The surface covered by this antibody Fv was a stretch of β-strands, their adjoining loops and the edge of a helix, where small hydrophobic side chains lay among several arginines. It belonged to a DUF1508 domain-containing protein from Micromonosporaceae. All structures and binding effects described here were inferred by computation, and none was observed in an experiment.

Target sequence: MRYQFHRTRGGQVIWRLVGLNNRILGVSPGSFAGVQAAAEAVQNVRDRASAGSVAVARDATRRWRWSIVDAEFGVLAVASHGYELRITCEAAVQRFMESATSAVIDETLGRRGRFWRPTAE

Starting binder, VH and VL: VH: EVQLVESGGGLVQPGGSLRLSCAASGFTIKNDNMNWVRQAPGKGLEWVGQIETEIADYTTHYAESVKGRFTISRDDSKNSLYLQMNSLKTEDTAVYYCARYPIFTPVQELYWGQGTTVTVSS VL: DIVMTQTPLSLSVTPGQPASISCKSSQSLLDDVGENELNWVLQKPGQSPQRLIYEASKRDSGVPDRFSGSGSGTDFTLKISRVEAEDVGVYYCMQNDYLQTFGQGTKLEIK

This is the structural model for those sequences.
Amino acid sequence: MRYQFHRTRGGQVIWRLVGLNNRILGVSPGSFAGVQAAAEAVQNVRDRASAGSVAVARDATRRWRWSIVDAEFGVLAVASHGYELRITCEAAVQRFMESATSAVIDETLGRRGRFWRPTAE
Amino acid sequence: EVQLVESGGGLVQPGGSLRLSCAASGFTIKNDNMNWVRQAPGKGLEWVGQIETEIADYTTHYAESVKGRFTISRDDSKNSLYLQMNSLKTEDTAVYYCARYPIFTPVQELYWGQGTTVTVSS
Amino acid sequence: DIVMTQTPLSLSVTPGQPASISCKSSQSLLDDVGENELNWVLQKPGQSPQRLIYEASKRDSGVPDRFSGSGSGTDFTLKISRVEAEDVGVYYCMQNDYLQTFGQGTKLEIK
């Protein structure tokens, strides 16, 4: 499990938590001006996400998304995509929380990519 | 401390255009889906549309009654939400509210603005 | 669109007495874990609307326990066990299963 940094088309930086098979477990709630700001946000995620408040919400297209919220720092992490089923979305946020503290930081800055698209299919 | 303030309402003729603004303070809108809701005189609430966050590519959704005529946008750097209204009809006469619905946060109160009045009349 | 139908459209209640508002949806609002995507919202006179109940039966923070929601699928009820003067306003049910739609509103007044 590792946190990866990627540059967006607009020159901003996002982070992703990825598994050993490059499956995206969760992503940053938005973008950051640079890698240092994203890395600081990742440290807050590692320190706080396992004890955060979980929200699971239905979007306007009948898909489910999760978020993890800290009382002090606000939204720490969000789902990378919408899930068809609520139970699958709830399981996904639990997998993220179980991995968030122990995941290592990958220092390489990735190429531009879609930071909230599903990796499946 | 949390505020949503709508502006840009006014009197306009049918077929005209108007742009509404909503400025947020006391919280940051960038992680929330933002909504427009309207209330015609003496009528109930009607959802107008929603704009999603950056991670959802700012995807928008509209009620059928306004689809193709209204466009929702946001500027997260200015903590602001916008409604561009074109081809206005007399039935668009209403108080327009911007509203935050919690999608990516724990259960919280809905935040609504005070509203801005749009009157479409010949 | 999902049509939401409220009854009654107005209520006049003596303080201390119960009140009940019905809401019916044109489609089931159940999700795959058995929760209902149904909210109750109150607009007090001269105020912005506020949510009272989410997922049909769960009270928002700070909402008095005299408010209760029940029902499932297509039929939902908001109950106020003892109406107080501060409860005056228009009550809406709102679905958030597909897009968002409101009921017509129920105006609650004190006798």

Binder residues carry the prefix VH or VL, and the rest belong to the target. Numbering runs sequentially along each chain and follows no antibody convention. Each design was built from and compared with the reference, meaning the best design up to that point, initially the starting binder.

The change VL L99F replaced a CDR-L3 leucine that rested against target Ala60. Predicted binding strength was lower than for the reference, and leucine was kept. The variant could not be placed reliably on the target, but a rigid ring may have fitted beside this loop less easily than the smaller leucine.

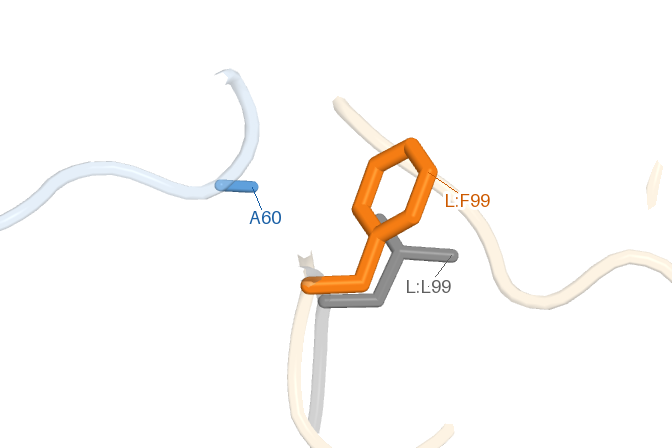
VL L99F is shown beside target Ala60, with the old side chain gray, the new one orange and the target blue. Here and below, any dashes link polar atoms that lie close in one sampled model; the text goes by what most predictions agree on, which may be fewer bonds.

VH A56W was paired with VL D32Y. The alanine only grazed Arg65, whereas the aspartate lay against Leu85 and Arg86 and hydrogen-bonded to the backbone of Arg86 and Ile87. The modelled association deteriorated sharply, and neither change was retained. No dependable structure emerged. A carboxylate suits the exposed backbone amides at the start of a helix, so its loss was a plausible cause, although the bulky tryptophan could also have contributed.

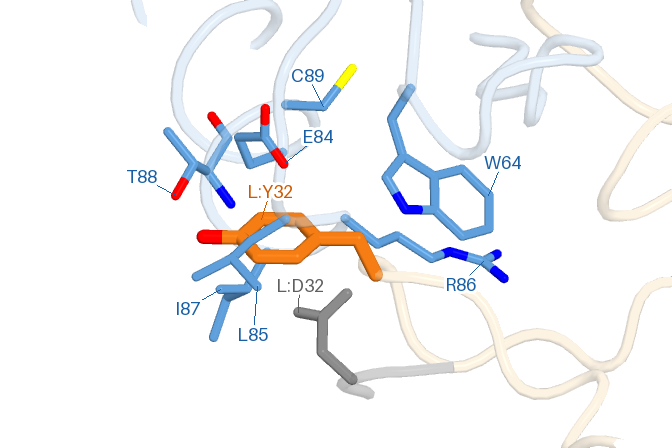
VL D32Y is laid onto the reference pose near target Leu85, Arg86 and Ile87.

Another design combined VH I55L with VL E55Q. The isoleucine lightly touched Ser28, Pro29, Gly30, Val78 and Ala79, and the glutamate formed a salt bridge with Arg86. With both changes in place, the binder was predicted to underperform the reference by a wide margin and was set aside. Its placement was uncertain. Glutamine lacks the charge needed for a salt bridge and leucine branches differently from isoleucine, and either difference might have mattered.

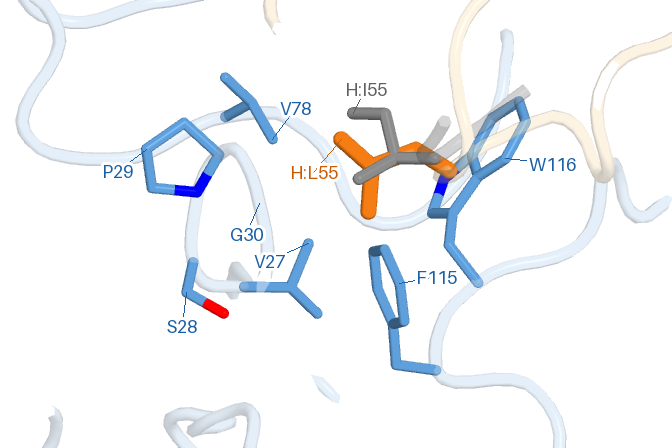
VH I55L is shown near target Val27 to Gly30, Val78, Phe115 and Trp116.

VH I55L was then made alone, altering the same light contacts around Pro29 and Val78. Relative to the reference, it was computed to disfavor complex formation, and isoleucine stayed. The leucine brushed only Val27 and Ser28, and elsewhere VL Gln27 lost its hydrogen bond to Arg62. Side-chain shape therefore seemed to matter even at this loose contact. The penalty was smaller than for the pair, suggesting that VL E55Q had added a cost of its own.

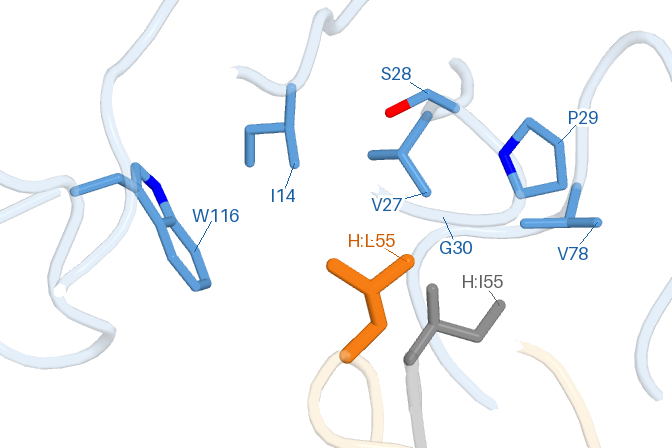
VH I55L is shown among target Ile14, Val27 to Gly30, Val78 and Trp116.

VL D32W and VL D97W exchanged two aspartates for tryptophans. The first had bonded to the backbone of Arg86 and Ile87, while the second had formed salt bridges with Arg58 and Arg62 and a backbone hydrogen bond with Arg58. Expected binding strength fell far below that of the reference, which stood unchanged. The complex could not be modelled with confidence, but removing two acids from an arginine-rich interface probably spoiled its charge complementarity.

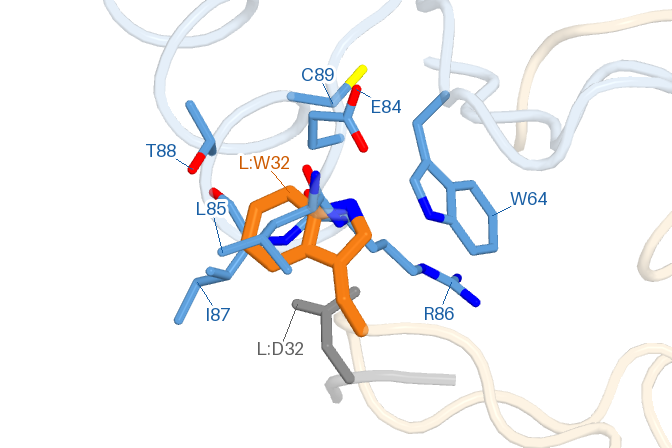
VL D32W from the paired design is superimposed on the reference pose beside target Trp64 and Glu84 to Cys89.

Made singly, VL D32W removed the aspartate beside Leu85, Arg86 and Ile87 and spared VL Asp97. The predicted association again deteriorated severely, with no reliable binding geometry, and the change was dropped. This substitution was thus sufficient for a large loss. Neither tryptophan nor tyrosine can present a compact, charged acceptor to the helix backbone, which would account for all three designs altered here.

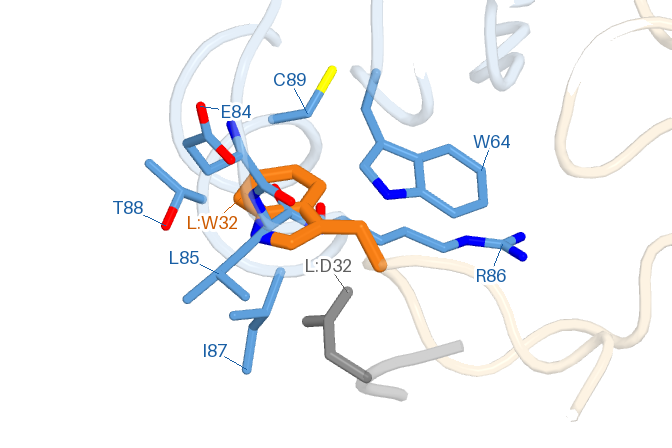
The single change VL D32W is overlaid on the reference pose at target Leu85, Arg86 and Ile87.

VH D57S and VH P106S replaced a CDR-H2 aspartate that had no persistent target contact and a CDR-H3 proline that sat against Val69. With the two serines in place, the binder greatly underperformed the reference in the prediction, and both were discarded. No trustworthy pose was obtained. Losing proline may have loosened the loop and removed a nonpolar contact, but an indirect role for the aspartate could not be excluded.

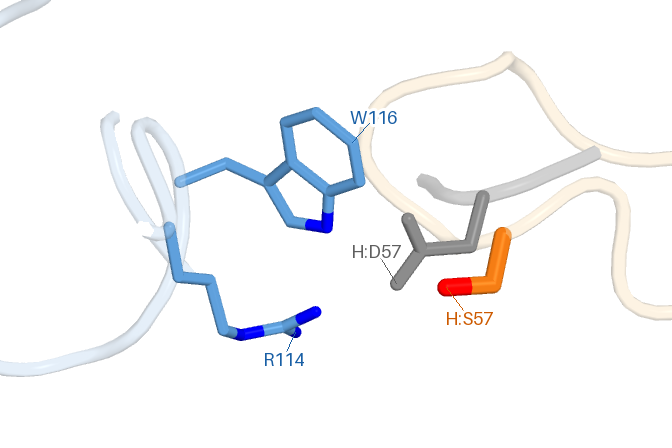
VH D57S is placed on the reference pose near target Arg114 and Trp116.

VH I103V shortened a side chain that packed against Ala57, and the accompanying VL Q100F replaced a glutamine with no steady partner on the target. Together they were predicted to favor complex formation, and this design became the reference. The valine barely reached Ala57 and the phenylalanine made no lasting contact, but the binder shifted. VH Gln108 now met Ala57 and hydrogen-bonded to the Arg58 backbone. VL Asp31 gave up Trp64 and its Arg86 salt bridge for contact with Arg58, and VH His61 left Ala60. The benefit may have come from this reseating, since the new side chains' own contacts did not explain it.

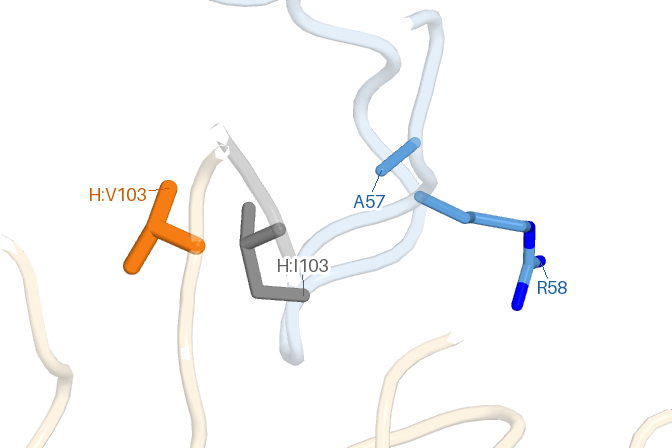
VH I103V is shown with target Ala57 and Arg58.

On that background, VH N33F replaced a CDR-H1 asparagine lacking any stable target contact, while VH V103I restored isoleucine where valine had skimmed Ala57. Computed binding strength was higher than for the reference, and both changes were carried forward. The phenylalanine packed against Asp59 and Arg65, whereas the isoleucine still scarcely touched Ala57. VL Asp31 returned from Arg58 to Trp64 and VL Asp32 gained packing against Arg86, although VH Gln108 lost its hydrogen bond and VH Ile55 its contact with Phe115. The ring plausibly covered previously unused surface, but its effect was not tested separately.

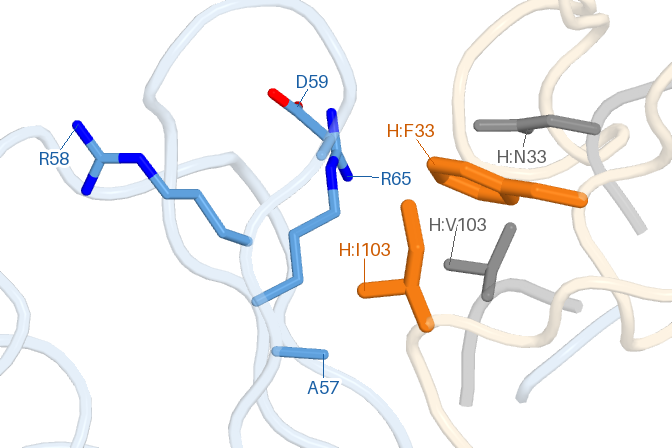
VH N33F and VH V103I are shown with target Ala57, Arg58, Asp59 and Arg65.

VH P106T came with VL V33P. In the reference, the proline lay against Ala55 and the valine against Arg86 and Ile87. The modelled association worsened greatly, so the pair was rejected. The threonine merely brushed Ser53, and the new VL proline contacted Trp64 and Arg86 but not Ile87. VL Asp31 gained contact with Arg58, while VL Asp32 lost its packing against Arg86 and VH His61 left Thr61. Because proline restricts the backbone, either removing or introducing one could have distorted a contact loop.

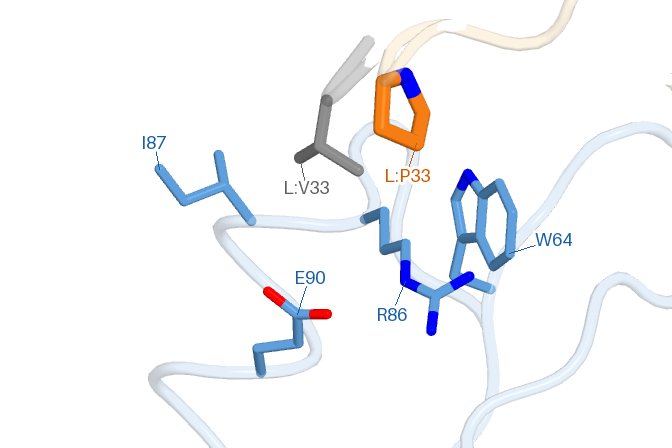
VL V33P is shown beside target Trp64, Arg86, Ile87 and Glu90.

VH I103E and VH F104Y altered neighbors in CDR-H3. The isoleucine had made glancing contact with Ala57, and the phenylalanine had packed against Ser67 and shared a backbone hydrogen bond with it. This binder was expected to fall far short of the reference and was not kept. Its pose remained unresolved. Both changes added polarity, and burying a carboxylate or hydroxyl without a partner may have been costly, particularly for an acid near Asp59.

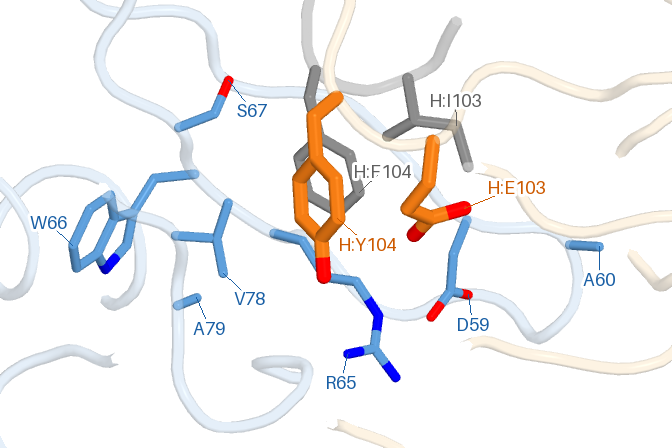
VH I103E and VH F104Y are shown near target Asp59, Arg65, Ser67 and Val78.

VH I55R replaced the isoleucine, by then packed against Ser28 and Pro29, and VL E35D shortened a glutamate that just reached Arg86. The pair was predicted to disfavor complex formation strongly, leaving the reference in place. The arginine lay against Val27, and the aspartate formed a salt bridge with Arg86 that did not rescue the design. As with leucine earlier, losing the shape of isoleucine may have hurt, here compounded by a charge in largely nonpolar surroundings, though the two changes were not separated.

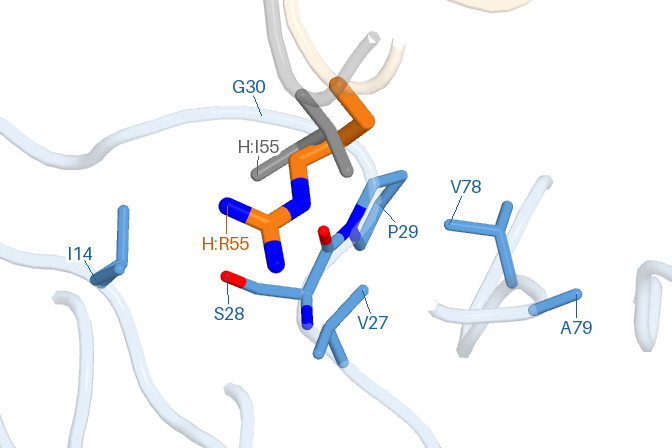
VH I55R is shown among target Ile14, Val27, Ser28, Pro29 and Val78.

VH A56Y enlarged the CDR-H2 alanine that grazed Arg65. Predicted binding strength rose above that of the reference, and the change was adopted. The tyrosine packed against Ala79 and hydrogen-bonded to its backbone. Its neighbor VH Ile55 gained contact with Ile14, while VH Phe33 lost contact with Arg65. The ring probably spanned a gap that alanine could not, bringing its hydroxyl to a backbone partner. Tryptophan had been tried here only alongside VL D32Y, so that result had not ruled out an aromatic residue.

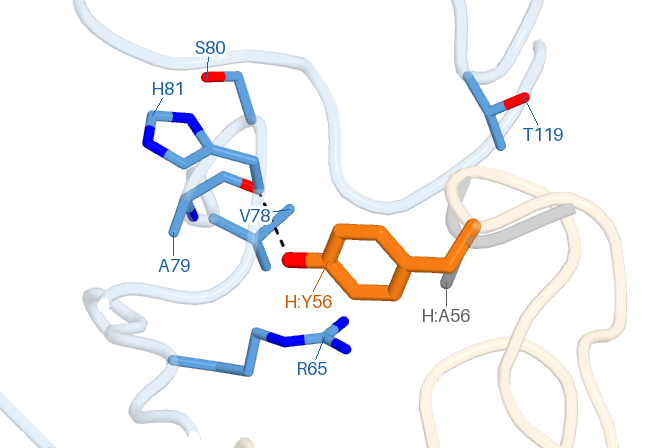
VH A56Y is shown with target Arg65 and Val78 to His81.

VH I103V was then made by itself, at an isoleucine that now contacted Ala57, Asp59 and Arg65. The computed association held about level, and the reference was retained. Valine kept Ala57 and Arg65 but not Asp59, and VH Ile55 lost contact with Val27. Either β-branched hydrophobic residue seemed adequate. This hinted that the earlier paired gain owed more to VL Q100F, although the background had since changed.

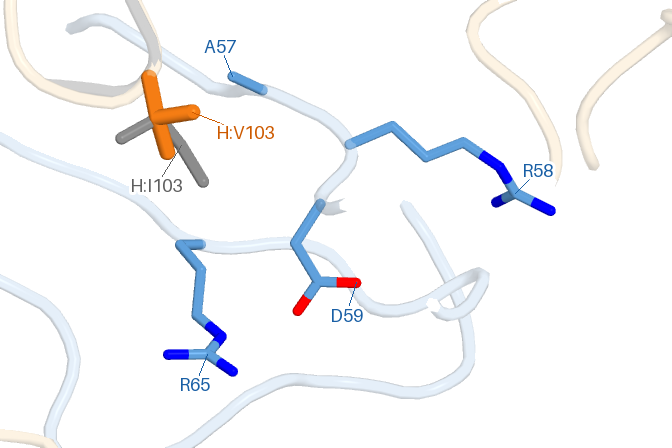
VH I103V is shown beside target Ala57, Arg58, Asp59 and Arg65.

The best design overall differed from the start by VH N33F, VH A56Y and VL Q100F. It was predicted to bind far better than the starting binder, through a confidently modelled interface in which VL Phe100 had come to rest against Asp59 and Ala60.

Final binder: VH: EVQLVESGGGLVQPGGSLRLSCAASGFTIKNDFMNWVRQAPGKGLEWVGQIETEIYDYTTHYAESVKGRFTISRDDSKNSLYLQMNSLKTEDTAVYYCARYPIFTPVQELYWGQGTTVTVSS VL: DIVMTQTPLSLSVTPGQPASISCKSSQSLLDDVGENELNWVLQKPGQSPQRLIYEASKRDSGVPDRFSGSGSGTDFTLKISRVEAEDVGVYYCMQNDYLFTFGQGTKLEIK

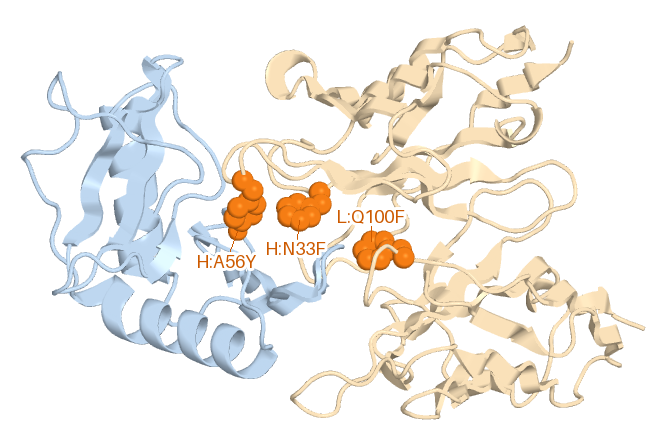
The whole final complex is shown with the target pale blue, the binder pale orange and the side chains changed by VH N33F, VH A56Y and VL Q100F as orange spheres.

The predictions favored a binder that met the target's arginines with acids and its nonpolar surface with closely fitting hydrophobic groups. In VL, this meant a short carboxylate at position 32 for the backbone of Arg86 and Ile87, acids at 31 and 55 for the Arg86 side chain, and another at 97 for Arg58 and Arg62. VL Leu99 and VL Phe100 lay beside Ala60. In VH, the preferred arrangement had isoleucine at 55, tyrosine at 56 reaching Ala79, and isoleucine or valine at 103. Phenylalanines at VH 33 and 104 and proline at VH 106 were supported only by paired changes. The predictions argued directly against tryptophan at VL 32, phenylalanine at VL 99 and even leucine at VH 55. With less certainty about the individual causes, they also disfavored neutralizing the salt-bridging acids, adding charge at VH 55 or 103, and adding or removing proline in the contact loops.